An arginine on a loop, just past the end of a strand, marked one edge of the site on this target, a recombinase family protein from an unclassified Caulobacter. Beside the strand, a helix presented a valine and a proline.

Target sequence: MARIIGYDRGLTGGDVPALTALGCEESFIDARPGTSVMLPSLEAAVERLSPGDVLAVLRLGAMGHDLRDLAPRLLALHRRGLHLVSRDDGVDTRADGGRFFEFVQMLARLQDEAAAERRKRAEPGATTRAADISDDDWDEIEPQLAAGEISVAQAAEILDVSRAAVLRRMKA

Starting minibinder: MSDLERFVDDLREDFDDHDYFAEDVEEDLPDVPDHEFAAYTARNHRDPDDGRRYLVVRIYDRDGRHKLTIVFRKRRR

Predicted complex (target, then binder):
């Protein structure tokens, strides 16, 4: 019998009872995630699953803040043969003919093409890396980085660049 | 009131809204600073004596260390 493991983040009324109503035998909660991209309880929940098992959430936003962190997590589930249920989004990959993950793969490919275009602008092996990060991308995250709301490692993950590239841009 | 006490009270309130009540909460909660607890798990169990389901909630700090266990039982209808 396939296992169903629940996940949510934040302390909200009804999270665990609502997940239990979906059939979750166990639920994992990141209780104080703040603005962090890191979701240790989500990682732990996914580690409990085997091919054919289900990760259940109430909404996709529990698993990520935007497509850049959400899509890799969704595709990681797919690579392991895991299913996803998102109650409020109407997602149930057990019954959708593979349609949801196929759509995520398409969106991730578009995102990869954009990232490759940014790398193409940077000289391979160049000593200056300021051009690795677009001004638009930098403007999106620099206020949070400067305020200490995200780390350099987190900024690098969001921007899809190395930590060294973020550090060089901070000095420029 | 300690931040863990507030967190536990918030959990009690959330579960009470769904007809769960806390059964086995220690009277003297550990003194855990706000930034040290970050996660909890809830596992569904079956009581061998009456066959009713209950939830075992385990609360963890940022290092993954277990800090507290709370048992929630559903109120009878």
């Amino acid at each position: 019998m396939a296992r169903i493991i629940g996940y949510d983040r934040g302390l909200t009324g009804g999270d665990v009872p609502a997940l239990t109503a979906l059939g979750c035998e166990e639920s994992f909660i990141d209780a104080r995630p703040g603005t962090s991209v890191m979701l240790p309880s989500l990682e732990a929940a996914v580690e409990r699953l085997s091919p054919g098992d289900v990760l259940a959430v109430l909404r996709l936003g529990a698993m990520g803040h935007d497509l850049r962190d959400l899509a890799p997590r969704l595709l990681a589930l797919h690579r392991r043969g895991l299913h996803l249920v998102s109650r409020d989004d109407g997602v149930d990959t057990r019954a959708d003919g593979g349609r949801f993950f196929e759509f995520v793969q398409m969106l991730a490919r578009l995102q990869d093409e954009a990232a490759a275009e940014r790398r193409k602008r940077a000289e391979p092996g160049a000593t200056t890396r300021a051009a690795d990060i677009s001004d638009d991308d930098w403007d999106e995250i620099e206020p949070q980085l400067a305020a200490g709301e995200i780390s350099v490692a987190q900024a690098a993950e969001i921007l899809d660049v190395s930590r060294a590239a973020v550090l060089r841009r901070m000095k420029a | 009131m300690s931040d863990l006490e507030r967190f536990v009270d918030d959990l009690r309130e959330d579960f009470d809204d769904h007809d769960y009540f806390a059964e086995d909460v220690e009277e003297d909660l550990p003194d855990v600073p706000d930034h040290e607890f970050a996660a909890y798990t809830a596992r569904n169990h079956r009581d061998p004596d009456d066959g009713r389901r209950y939830l075992v909630v385990r609360i963890y700090d940022r290092d993954g260390r277990h800090k507290l266990t709370i048992v929630f039982r559903k109120r009878r209808r």

All structures and binding outcomes described here were computed, and none was measured.

In the starting model, the binder's second strand paired with the target's strand, with binder A38, Y40, A42 and N44 making backbone hydrogen bonds to target A31, I29, S27 and E25, respectively. Binder F15, H18 and Y20 gathered around target P17. Each round began from the baseline, the best design up to that point.

## Round 1: D14N, A39V, R43F, L55A

With D14N, A39V, R43F and L55A, the design ranked far worse, and the changes were dropped. On the second strand, binder R43 had rested against target E26, while the other three residues had only grazed the target. The variant could not be placed reliably, so no new contacts showed which change was responsible.

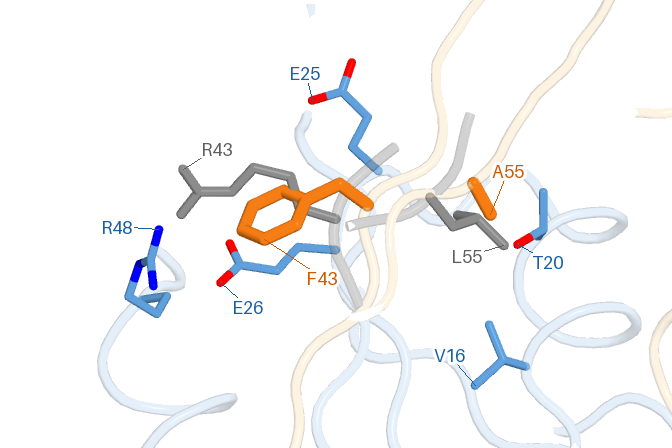
R43F and L55A are shown with target V16, T20, E25, E26 and R48, with old side chains gray, new ones orange and target residues blue. In every panel, a dashed line is a polar contact in that particular model; the text goes by what most predictions agree on, which may be fewer bonds.

## Round 2: A42K

A42K alone was predicted to bind far worse and was discarded. Binder A42 had tucked its methyl group against target V16 while its backbone bonded to target S27. With lysine, no dependable complex emerged. A long, charged side chain probably could not fit that nonpolar spot while the strands stayed paired.

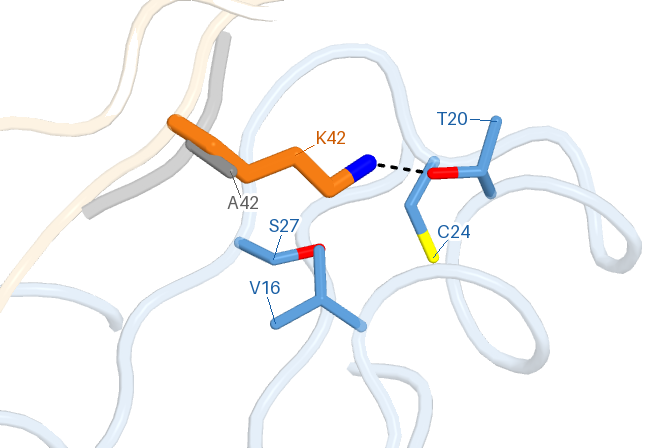
A42K is shown with target V16, T20, C24 and S27.

## Round 3: L11V, F15M, F37D, L55T

Combining L11V, F15M, F37D and L55T ranked far worse, leaving the baseline in place. Binder F15, on the first helix, had covered target V16 and P17, and binder loop residue F37 had leaned on target R32. Binder L11 and L55 had made little or no contact. The variant's position was uncertain, and its loss of hydrophobic bulk may have harmed the interface, the binder's own fold or both.

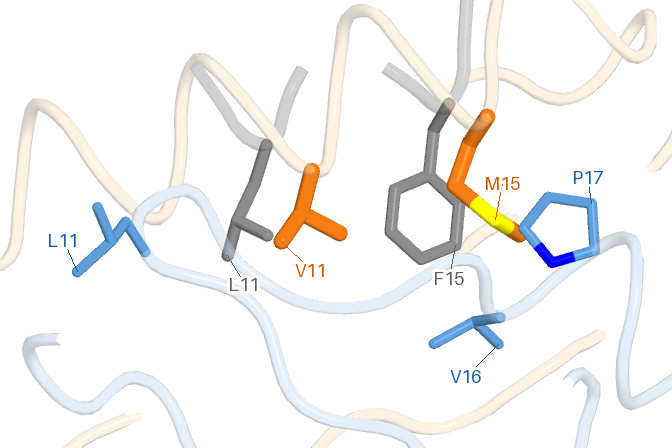
F15M and L11V are shown with target L11, V16 and P17.

## Round 4: A39K

The second-strand change A39K ranked worse and was not kept. The alanine had brushed target I29, A31 and S41, and the lysine added only glancing contact with target D30 and P40. Despite approaching an aspartate, it formed no salt bridge. These faint contacts did not explain the decline.

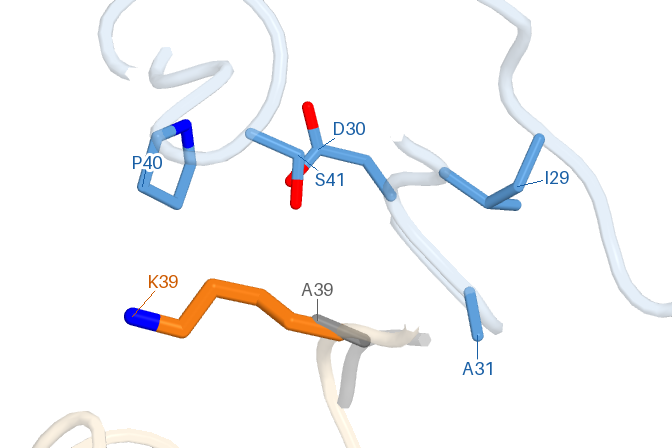
A39K is shown with target I29, D30, A31, P40 and S41.

## Round 5: A42H

A42H was predicted to bind far worse, so the alanine stayed. As with lysine, the snug fit against target V16 gave way to a complex that could not be modelled with confidence. Histidine is usually neutral, which suggested that size was the problem the two shared.

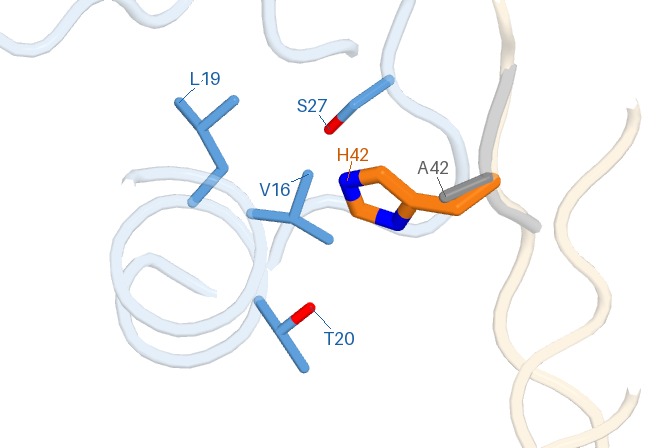
A42H is shown with target V16, L19, T20 and S27.

## Round 6: R43Q

R43Q ranked about the same, and the baseline stood. The arginine had lain against target E26, close to the like charge of target R48. Glutamine kept the former contact and removed the charge. Relief from repulsion may have offset a lost attraction to the glutamate.

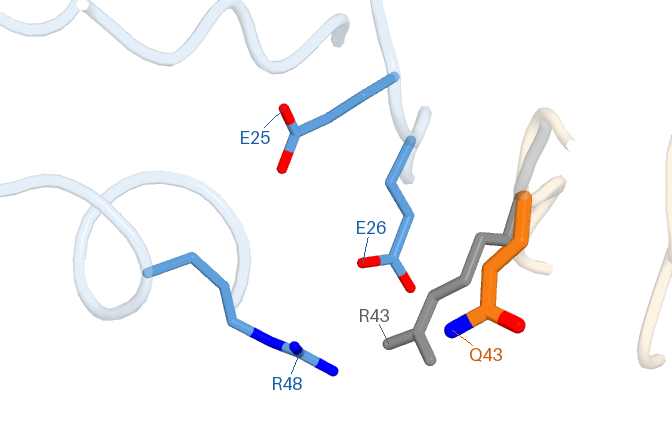
R43Q is shown with target E25, E26 and R48.

## Round 7: D14A, D34R, N44P, L55I

The design carrying D14A, D34R, N44P and L55I was predicted to bind better and became the baseline. In a binder loop, D34 had formed a salt bridge with target R32. The new arginine instead hydrogen-bonded to the backbone of target L11 and A31 and lay against target P33. Its length and hydrogen-bond donors suited it to reaching backbone carbonyls.

Binder P44, lacking an amide hydrogen, gave up the backbone bond to target E25 but nestled against target T20 and E25. On the third strand, binder I55 made firmer contact with target V16 than leucine had, while binder A14 lost the aspartate's faint contact with the target loop from T12 to G14.

Elsewhere, binder D10 met target T12 and binder H18 gained a hydrogen bond to target D15. Binder F37 eased off target R32, and binder R62 brought a like charge near it. No single change could be credited, since all four arrived together.

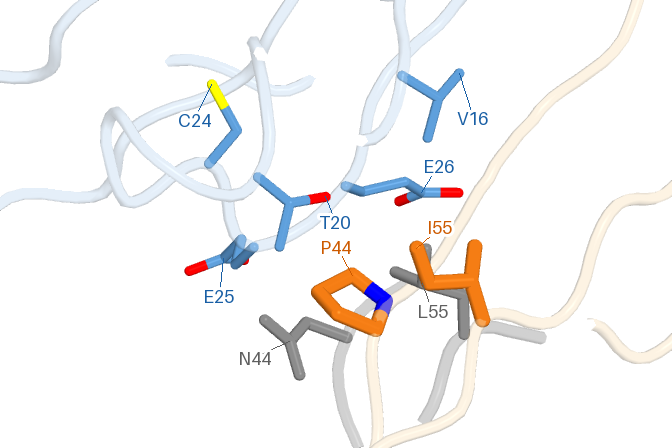
N44P and L55I are shown with target V16, T20, C24, E25 and E26.

## Round 8: H18N

Against the new baseline, H18N ranked worse and was dropped. On the first helix, the histidine had both touched target P17 and hydrogen-bonded to target D15. Asparagine kept only the proline contact. The shorter side chain probably could not place its donor within reach of the aspartate.

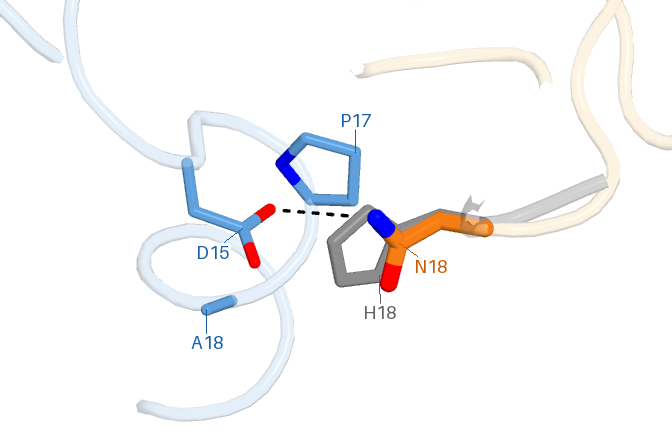
H18N is shown with target D15, P17 and A18.

## Round 9: F7L, H18N, R34E, A38G

Together, F7L, H18N, R34E and A38G were predicted to bind worse, and none was retained. Binder F7 had rested on target T12 and A31, whereas leucine merely skimmed target L11. Binder N18 again lacked the bond to target D15. Binder E34, unable to donate the arginine's hydrogen bonds, had no lasting contact. Binder G38 kept its backbone bond to target A31 but lost hold of target R32. Since H18N had already hurt by itself, the cost of the others was unclear.

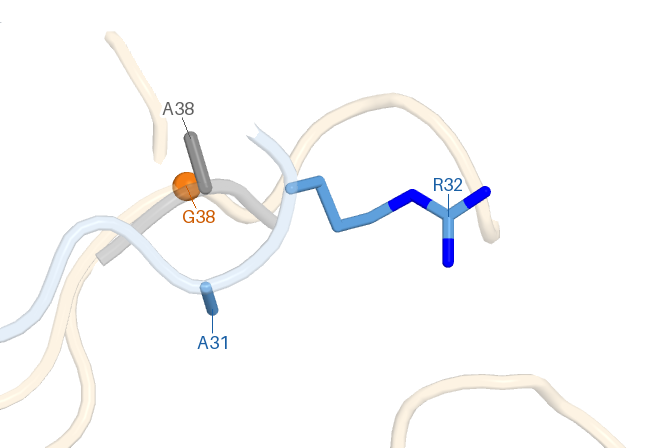
A38G is shown with target A31 and R32.

## Round 10: L11H, A38D, A42K, P44D

L11H, A38D, A42K and P44D gave a design that ranked far worse and was set aside. Binder L11 had hardly reached the target, but binder A38, A42 and P44 had sat against target R32, V16 and T20, respectively. With all three strand positions charged, no reliable arrangement was found. A42K could have been enough, given its effect on the starting design.

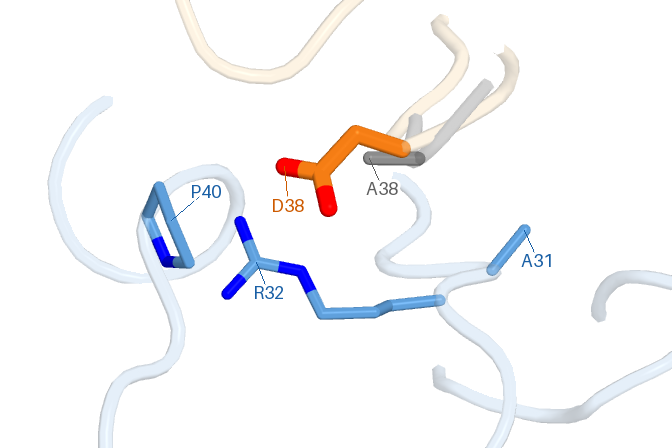
A38D is shown with target A31, R32 and P40, with the variant laid onto the earlier design's pose.

## Round 11: A38L, Y40W, A42K, R62L

Predicted binding was far worse with A38L, Y40W, A42K and R62L, so the baseline held. Binder Y40 had contacted target G13, V16, I29 and A31 and hydrogen-bonded to the backbone of target G14 and I29. The binder now sat differently, with its W40 against target E26 and F28. Binder L38 moved to target S41, binder L62 met target P40, and binder K42 only grazed target E25 and E26.

The backbone pairing at binder positions 38, 40 and 42 was gone. Larger side chains plausibly forced the strand out of place, and the new contacts did not compensate.

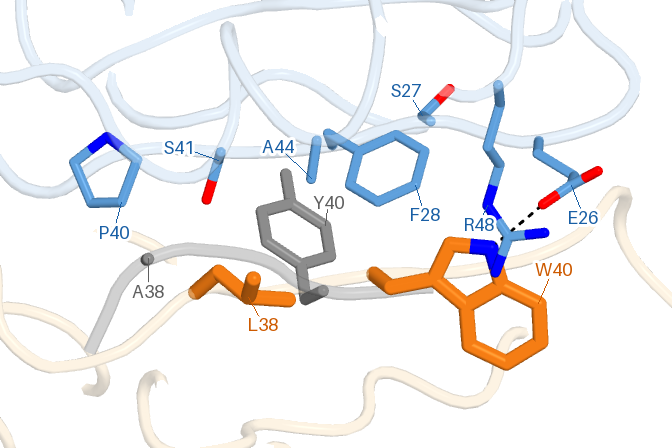
Y40W and A38L are shown with target E26, S27, F28, P40, S41, A44 and R48, with the old binder laid onto the new pose.

## Round 12: F37V

F37V ranked better and was carried forward as the baseline. At this loop position, phenylalanine and valine alike made only light contact with target A31, R32 and P33. Binder R34 stopped resting on target P33, as did binder Y40 on target A31. The contacts therefore did not explain the gain, though valine may have better suited the backbone leading into the second strand.

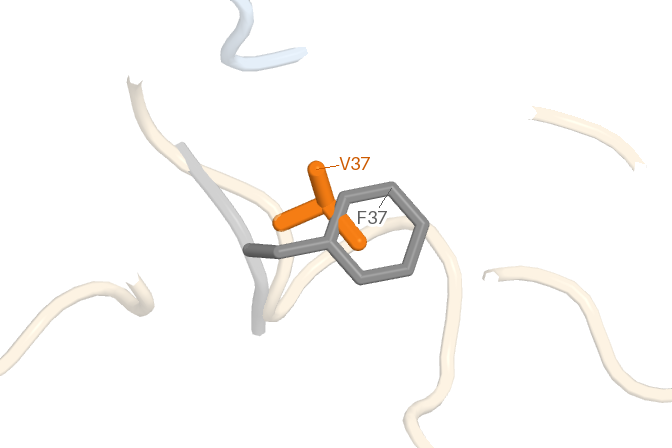
F37V is shown, with no target residue near enough to draw.

## Round 13: L11Y, Y20F, A38D, A42T

The set L11Y, Y20F, A38D and A42T was predicted to bind far worse and was rejected. Binder L11 had been marginal to the interface, Y20 had lain against target P17, and binder A38 and A42 had paired with the target backbone. The variant had no trustworthy placement. Crowding at the two alanine positions was a plausible cause, but neither change was tested alone.

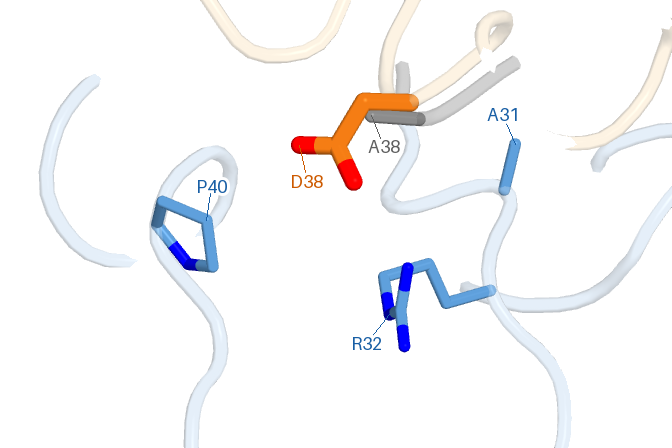
A38D is shown with target A31, R32 and P40.

## Round 14: F15M, E27Q, P33L, A38G

With F15M, E27Q, P33L and A38G, the design ranked far worse and was not adopted. The binder shifted, its M15 losing the phenylalanine's contact with target V16 and P17 and its G38 losing the bonds to target A31 and R32. Binder F7, D10 and H18 lost interactions too. Binder loop positions 27 and 33 had no stable target contact before or after. A38G had kept a backbone bond in round 9, so the other changes probably contributed to the shift.

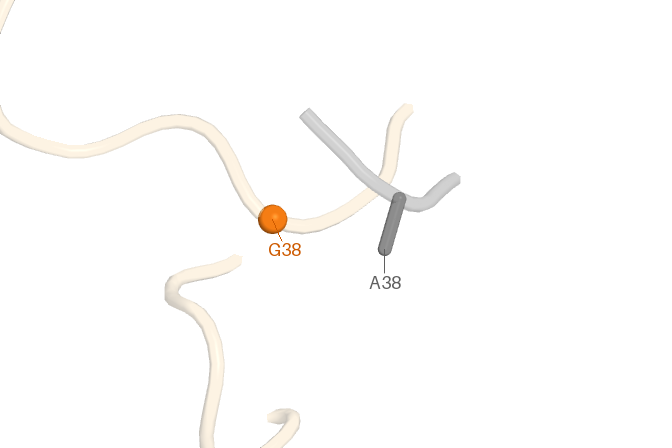
A38G is shown with the old binder laid onto the new pose and no target residue near enough to draw.

## Round 15: E26R

The binder change E26R left the ranking essentially unchanged and was not kept. Neither side chain engaged the target from this loop, which probably explained why reversing the charge mattered so little.

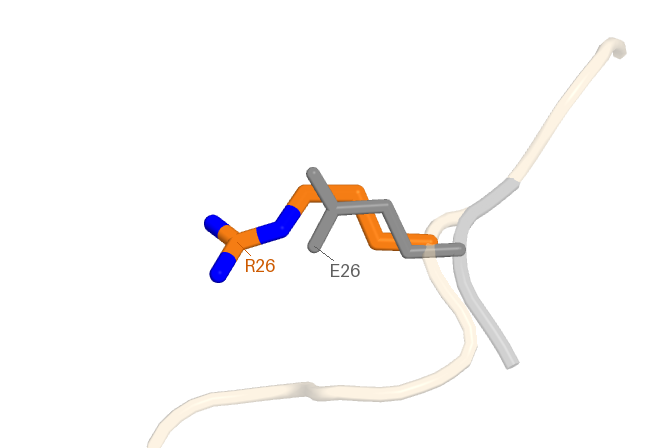
E26R is shown, with no target residue near enough to draw.

## The final design and what the predictions favored

The best design came from round 12 and carried D14A, D34R, F37V, N44P and L55I. It was predicted to bind far better than the start, with a confidently modelled interface.

Final sequence: MSDLERFVDDLREAFDDHDYFAEDVEEDLPDVPRHEVAAYTARPHRDPDDGRRYIVVRIYDRDGRHKLTIVFRKRRR

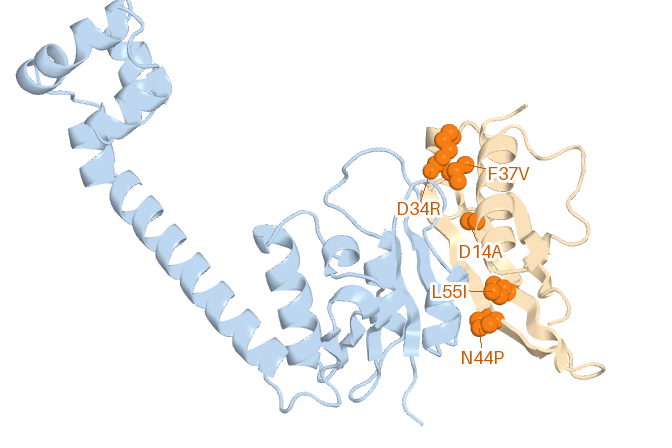
The final complex is shown with the target pale blue, the binder pale orange and the side chains that differ from the start as orange spheres.

The predictions favored a binder strand paired with the target backbone through positions 38, 40 and 42. Alanine at 42 was the clearest preference. Alanine at 38 and tyrosine at 40 also appeared suitable, though they were only replaced alongside other changes. Nonpolar surface from binder F15, Y20, Y40, A42 and I55 covered target V16 and P17, while binder F7, T41 and P44 extended the packing.

Around this core, the predictions favored histidine at binder position 18, bonding to target D15, and valine over phenylalanine at 37. An arginine at 34 reaching the target backbone belonged to a favorable set of changes, and 43 accepted arginine or glutamine. The things to avoid, by these predictions, were bulky side chains at 42, lysine at 39, asparagine at 18 and, less certainly, any replacement of binder A38 or F15.